The target is a DUF6508 domain-containing protein from Pseudomonas.

Target sequence: MSSTISNNDLSIILTAAPDFKRLKVAGSLDKAWRQTLWLFLHVLYQQGFVLSFDWQAEFAGKEKDLADVGALRVMSLEGVRKVLTAHVRMDRLCEGHLNSIAESGYLEQLVERLNVLRS

Starting nanobody binder, numbered sequentially along its chain: EVQLVESGGGLVQPGGSLRLSCAASGRTSSIIEIGWFRQAPGQEREFVALILILIDIPDYSDSAKGRFTISRDNAKNTVYLQMNSLKPEDTGVYFCAARTSDGLTRYYWGQGTQVTVSS

Here is the predicted structure of the unmutated complex.
Amino acid sequence: MSSTISNNDLSIILTAAPDFKRLKVAGSLDKAWRQTLWLFLHVLYQQGFVLSFDWQAEFAGKEKDLADVGALRVMSLEGVRKVLTAHVRMDRLCEGHLNSIAESGYLEQLVERLNVLRS
Amino acid sequence: EVQLVESGGGLVQPGGSLRLSCAASGRTSSIIEIGWFRQAPGQEREFVALILILIDIPDYSDSAKGRFTISRDNAKNTVYLQMNSLKPEDTGVYFCAARTSDGLTRYYWGQGTQVTVSS
Repeated sequence: MSSTISNNDLSIILTAAPDFKRLKVAGSLDKAWRQTLWLFLHVLYQQGFVLSFDWQAEFAGKEKDLADVGALRVMSLEGVRKVLTAHVRMDRLCEGHLNSIAESGYLEQLVERLNVLRS
Repeated sequence: EVQLVESGGGLVQPGGSLRLSCAASGRTSSIIEIGWFRQAPGQEREFVALILILIDIPDYSDSAKGRFTISRDNAKNTVYLQMNSLKPEDTGVYFCAARTSDGLTRYYWGQGTQVTVSS
């Protein structure tokens, strides 16, 4: 698995960003919203963005860090990859998890941070 | 409207191998990811492996990586989990699980097949 993500990789990922405007208008149960979320997840895997690491050990006792919007503003690309990977993995254990972090506004802030980190 | 039936579980000694099968039926063309989870007595269900159908990429838990291989046969309605170098901690009920393209985050689950690794 590649540990390096290029600006081109980020551009592809950002082009597939979930439709947060649709989420706000139609709600998190809307089928079209959910389809943009699924596409985003697949693009993350396709571009090699999802990391292989012990995410449970990394974030044990630090669960607040997985929802800390303030920390995102200074987070490195590596940090954002780890946090997003943890949420992707959690979604497999807890149905609806990614939808919940989208509803809270956190997922949109993650994507915004990726946009800032490109360039 | 997707049904999943597992087979291939059993008793095996440490270091041994088993191959689990999952036969999918119903609206199988709508499946976007399919794979395996497991649950040991007194523990939470955990992710083992899955295939992201759209991009045909497997993903593994840390505990499975290097020892287990997920694959599909030529018919594409059956998914396999080849488990090698089995350890007692691999003991548990193994469930086939799938998500569909209707935009819901819910997994369809099989009935489970018991795997016991014991001398």

All structures and binding changes here reflect a model's predictions rather than measurements.

## Round 1: L50V

L50V, in the binder's CDR2, has essentially no effect on predicted binding. Valine keeps the position hydrophobic while shortening it by one carbon. Neither version can be placed reliably on the target, so there are no contacts to compare. The starting design remains the running best.

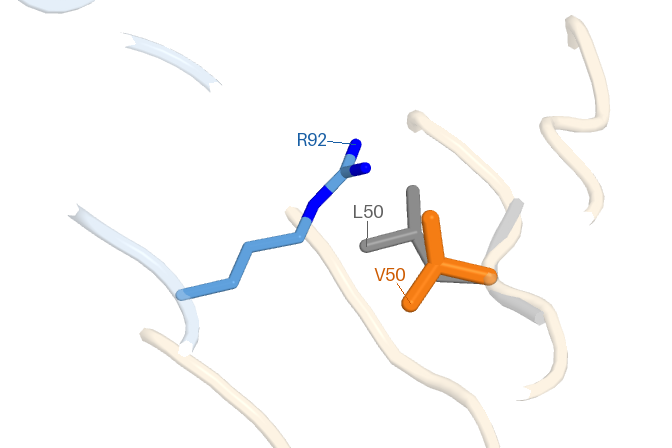
Binder mutation L50V with target R92, showing the old side chain in gray, the new one in orange and the target residue in blue. Only one of the repeated predictions is pictured each time, with dashes for its possible hydrogen bonds; the text counts only contacts that most of the models share.

## Round 2: I57L/G103D

Predicted binding, given I57L/G103D, stays about level. The first mutation moves a branch point in a CDR2 side chain, and the second replaces a flexible CDR3 glycine with an acid. The binder's placement is still uncertain, and neither mutation is kept.

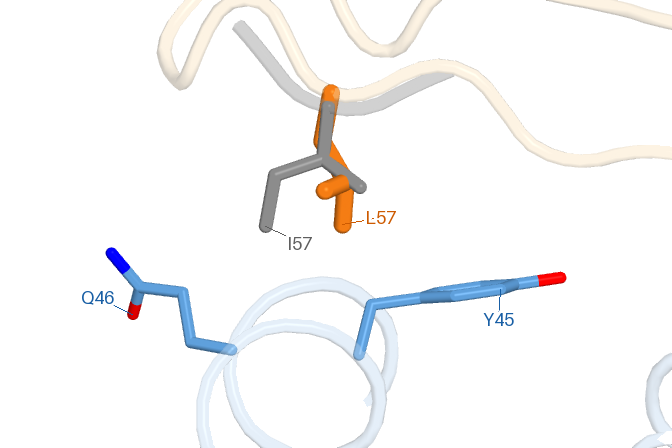
Binder mutation I57L with target Y45 and Q46.

## Round 3: D102E/R106T

For D102E/R106T, the computed binding outlook is likely neutral. Together they lengthen an acid and remove a positive charge in CDR3. No dependable binding arrangement emerges, so the starting design stays.

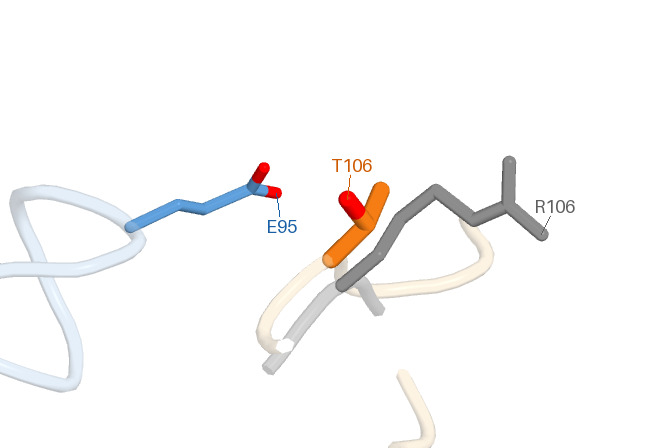
Binder mutation R106T with target E95.

## Round 4: L50D

The thing to know about L50D is that it weakens the predicted interaction with the target. Neither design has a trustworthy placement, so contacts cannot explain the loss. Since valine is tolerated here, one inference is that this CDR2 position suits a nonpolar side chain better than a charged one. Leucine stays.

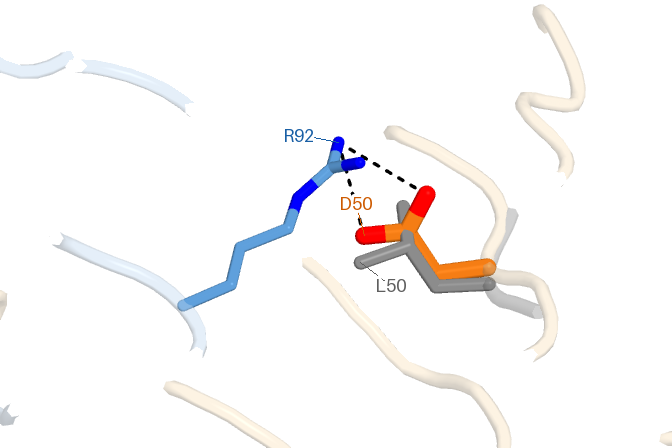
Binder mutation L50D with target R92.

## Round 5: T105S

T105S makes no real difference to predicted binding. The mutation removes a methyl group in CDR3 and keeps the hydroxyl. The threonine has no reliable placement against the target, while the serine just grazes target E95. The mutation is not carried forward.

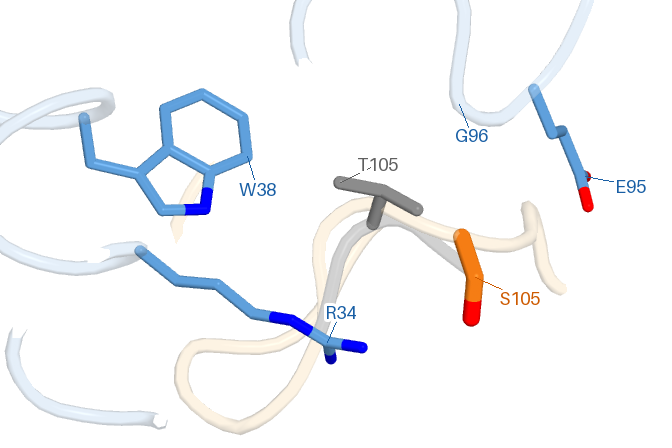
Binder mutation T105S with target R34, W38, E95 and G96.

## Round 6: D102E

With D102E alone, modelled binding stays level. Glutamate carries the same charge one methylene farther from the CDR3 backbone, but the model still cannot settle where the binder sits. The starting design remains the running best.

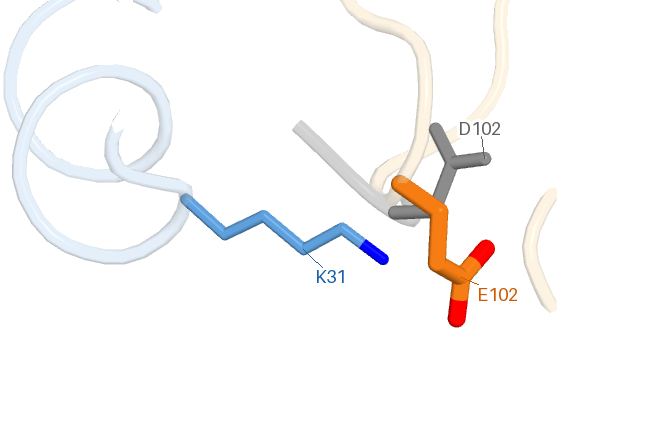
Binder mutation D102E with target K31.

## Round 7: I32W/T105I

The predicted binding outlook for I32W/T105I is likely positive. Where the binder previously has no clear placement, W32 in CDR1 now lies against target Q35 and W38, and I105 in CDR3 rests on target R34.

These target residues lie close together on a helix. Tryptophan offers them a broad, flat surface, and isoleucine suits the nonpolar stem of an arginine. Better packing plausibly explains the gain, though neither mutation can be credited alone. Both enter the new running best.

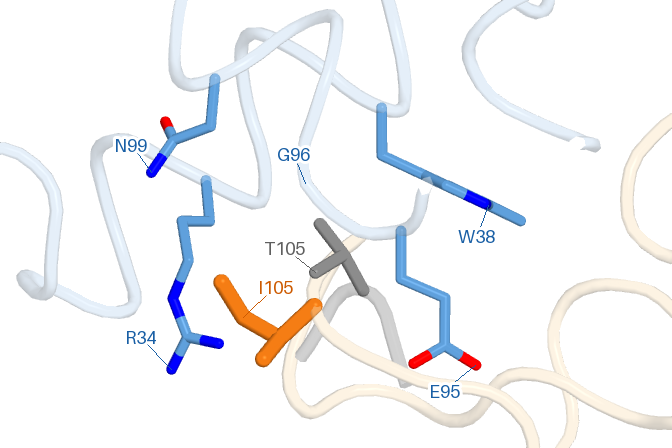
Binder mutation T105I with target R34, W38, E95, G96 and N99.

## Round 8: L50T

What L50T does is weaken the modelled interaction. In the running best, binder L50 leans against target R92, whereas the threonine variant has no dependable placement. Threonine is shorter and more polar, so it probably covers the arginine's stem less well. The similarly sized valine is neutral in round 1, but in a design with no settled interface, so size and polarity cannot be separated. L50 is retained.

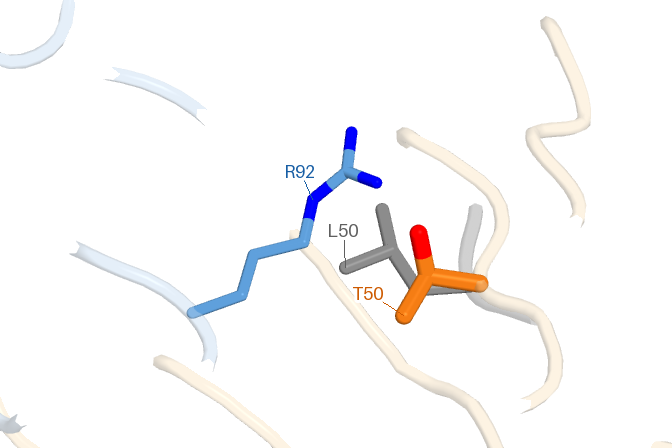
Binder mutation L50T with target R92.

## Round 9: L52A

L52A greatly weakens predicted binding. L52, in the binder's CDR2, fits against the rings of target H42 and Y45, about a helical turn apart. With alanine, the complex is no longer predicted reliably. A lone methyl group is presumably too small to span both rings, and the mutation is dropped.

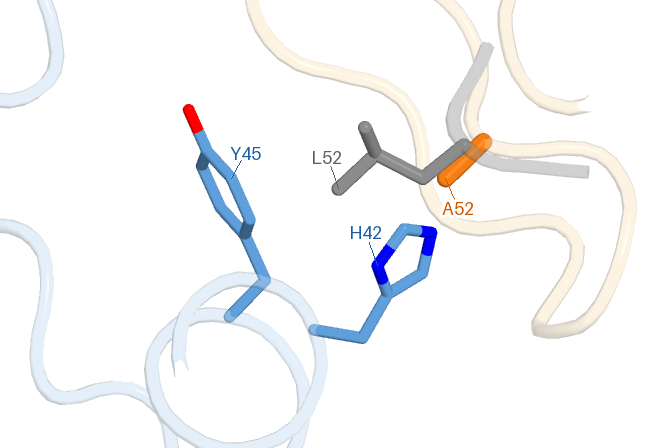
Binder mutation L52A with target H42 and Y45.

## Round 10: L52T

Computed binding, given L52T, drops sharply. Leucine's contact with target H42 and Y45 again gives way to an uncertain placement. Threonine has more bulk than alanine, but it is still short and adds a hydroxyl. Both results suggest a need for leucine's nonpolar reach, and L52 stays.

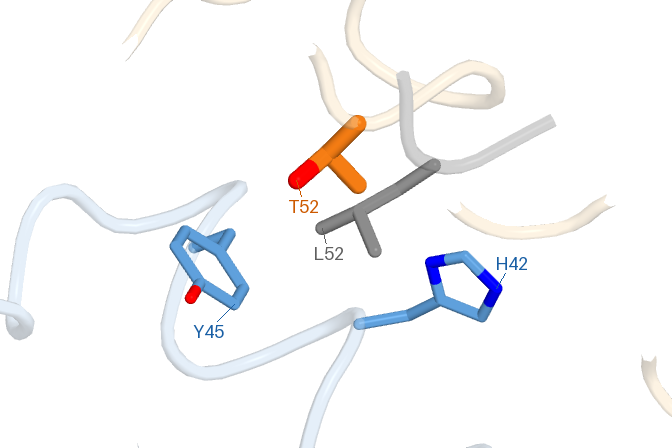
Binder mutation L52T with target H42 and Y45.

## Round 11: G103R

For G103R, the predicted binding outlook is strongly positive. The CDR3 glycine only brushes target R34, and the arginine makes no consistent contact with the target at all. The gains appear elsewhere: binder W32 reaches target L39, binder L104 settles against target Q35, and binder R99 forms a hydrogen bond to the backbone of target D91.

The arginine's own contacts do not explain this. Replacing glycine restricts the backbone, which may favor a loop shape that presents neighboring residues better. G103R joins I32W/T105I in the running best.

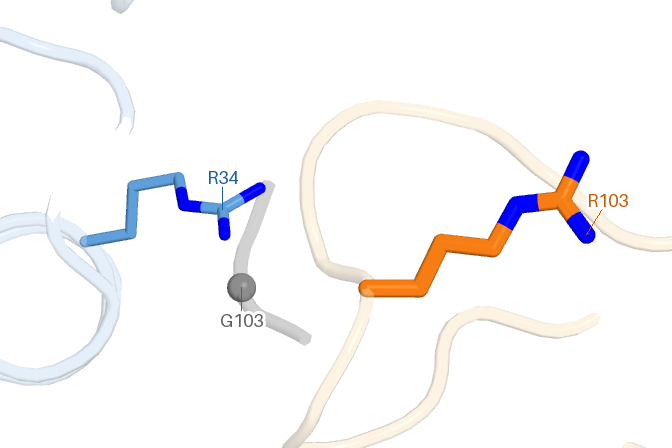
Binder mutation G103R with target R34, the old binder laid onto the new pose.

## Round 12: D102E

The thing to know about D102E on this running best is that it strengthens the predicted interaction. Aspartate hardly reaches target K31, while the longer glutamate lies against it. Their opposite charges are compatible, although the modelled contact is packing rather than a salt bridge.

The same mutation is neutral in round 6, which suggests that extra reach helps only once CDR3 is positioned on the target. D102E is carried forward.

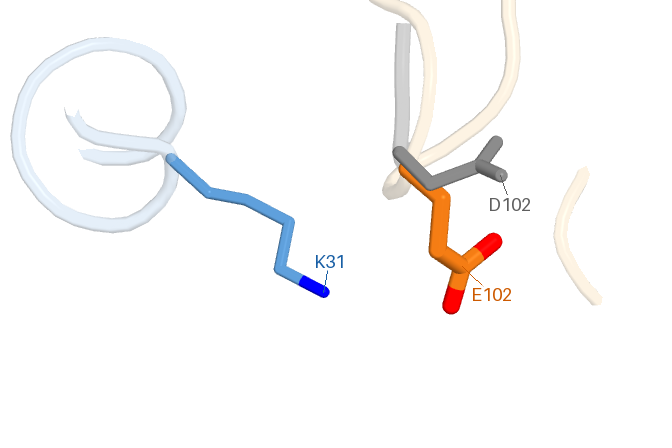
Binder mutation D102E with target K31.

## Round 13: E33V

E33V severely weakens modelled binding. E33, in the binder's CDR1, forms a hydrogen bond with target W38, and the valine variant cannot be placed with confidence. A carboxylate can accept a hydrogen bond from tryptophan's ring NH, which a valine side chain cannot do. Losing that pairing is the likely cost, and E33 stays.

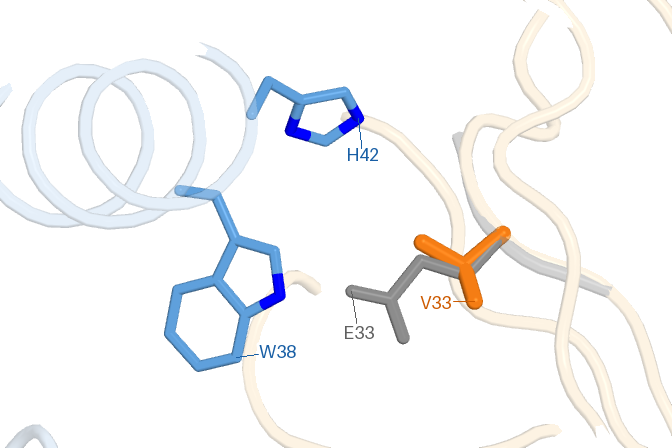
Binder mutation E33V with target W38 and H42, the variant laid onto the earlier design's pose.

## Round 14: E33V/L104W

With E33V/L104W, predicted binding falls steeply. In the running best, binder E33 bonds to target W38, and L104 in CDR3 nestles among target R34, Q35 and W38. The double mutant has no reliable placement.

Tryptophan may crowd that site, but E33V alone already causes a large loss. We learn only that L104W does not rescue it, and neither mutation is kept.

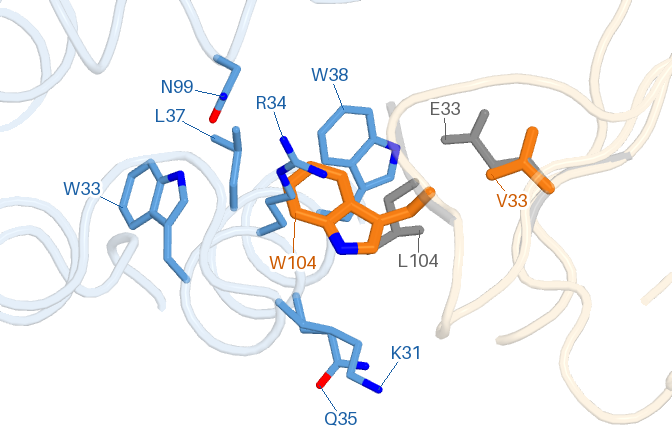
Binder mutations E33V/L104W with target K31, W33, R34, Q35, L37, W38 and N99, the variant laid onto the earlier design's pose.

## Round 15: L54M

The computed binding outlook for L54M is strongly negative. L54 in CDR2 sits against target H42, which methionine only skims. Binder I105 gains contact with target E95, but binder W32 loses its packing against target Q35. The hydrogen bonds from binder E33 to target W38 and from the binder's S101 backbone to target Q35 also disappear.

The unbranched, flexible methionine may support H42 less well, letting the wider interface shift. L54 stays.

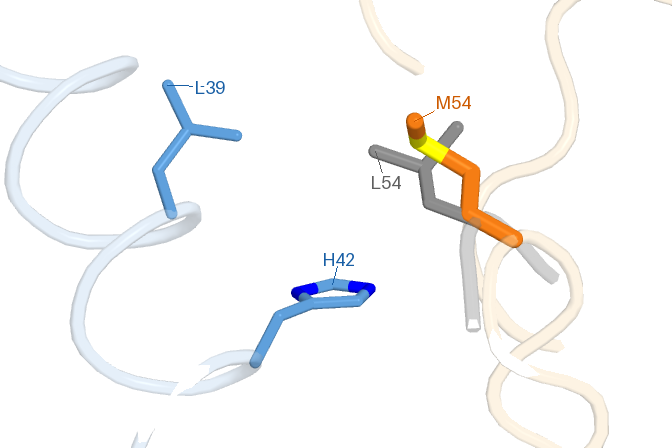
Binder mutation L54M with target L39 and H42.

## Round 16: L50I/D59G

The main point about L50I/D59G is that it greatly weakens the expected interaction. Both positions are in CDR2. Binder L50 contacts target R92, while binder D59 forms salt bridges with target R89 and R92, hydrogen-bonds to target Y45, and lies against Y45 and R92. After the change, the binder's placement is uncertain.

Glycine has no side chain to sustain that network, making D59G the likelier cause, but the altered branching at position 50 may contribute. Neither is carried forward.

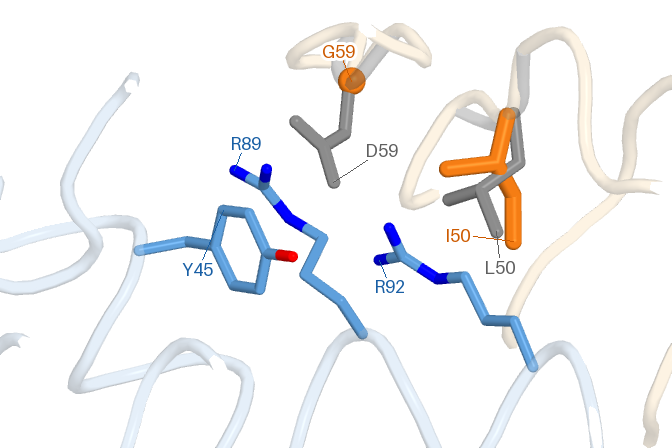
Binder mutations L50I/D59G with target Y45, R89 and R92, the variant laid onto the earlier design's pose.

## Round 17: L54I

L54I sharply weakens predicted binding. Leucine's packing against target H42 shrinks to a glancing contact, and binder I105 gains target E95 while losing target W38. Isoleucine has the same atoms as leucine but branches nearer the backbone. Together with L54M, this suggests that the position depends on shape as well as hydrophobicity. The running best is unchanged.

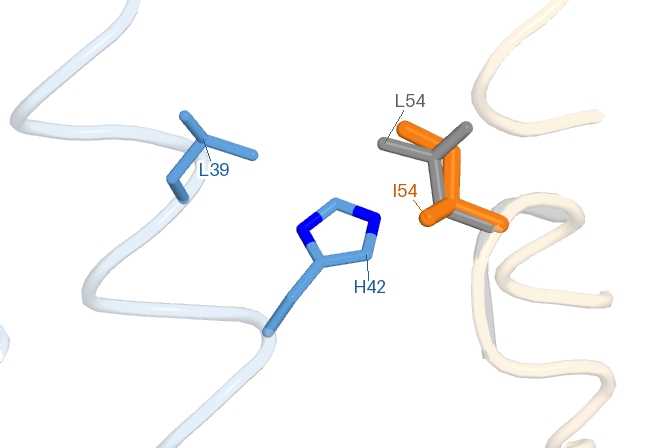
Binder mutation L54I with target L39 and H42.

## Round 18: R106S

Modelled binding, given R106S, drops a long way. R106 in CDR3 lies along target E95 and forms a salt bridge with it. Serine makes a hydrogen bond to E95 instead, which apparently cannot replace arginine's charge and long contact surface. Losing this arginine is tolerated in round 3, alongside D102E, but that design has no settled interface to disrupt. R106 is retained.

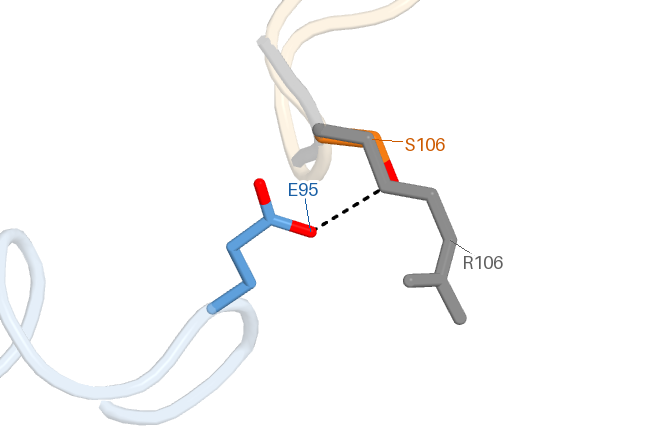
Binder mutation R106S with target E95.

## What this target wants from a binder

The best design overall is the one from round 12, carrying I32W/D102E/G103R/T105I. It is predicted to bind far better than the start, with a confidently modelled interface.

Final sequence: EVQLVESGGGLVQPGGSLRLSCAASGRTSSIWEIGWFRQAPGQEREFVALILILIDIPDYSDSAKGRFTISRDNAKNTVYLQMNSLKPEDTGVYFCAARTSERLIRYYWGQGTQVTVSS

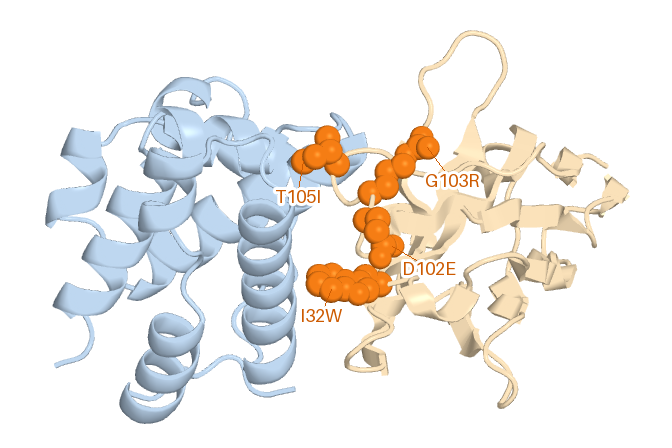
The whole final complex, with the target in pale blue, the binder in pale orange and the side chains that differ from the start as orange spheres.

Around target R34, Q35, W38 and L39, the predictions favor substantial nonpolar side chains, supplied by binder W32, L104 and I105. Polar partners accompany them: binder E33 hydrogen-bonds to target W38, and the binder's S101 backbone to target Q35. Glutamate is favored over aspartate at binder position 102, where it reaches target K31. Arginine is favored over glycine at 103, possibly through loop shape.

Farther along the helix, target H42, Y45 and Q46 meet the binder's hydrophobic L52, L54, I55 and I57. The predictions prefer leucine at both 52 and 54 to every alternative tried.

At the target's charged patch, they favor complementary charges: binder D59 for target R89 and R92, binder R99 for target D91, and binder R106 for target E95. Binder F37, F47 and L50 add packing around target R92, and binder Y107 adds packing and a backbone hydrogen bond at target E95. Several of these roles, including those of R99, Y107 and the phenylalanines, rest on the modelled structure alone.

The predictions argue against short polar residues at binder position 50, smaller side chains at 52, and even conservative swaps at 54. They also disfavor giving up the binder's glutamate at 33, its arginine at 106 and, with less certainty, its aspartate at 59.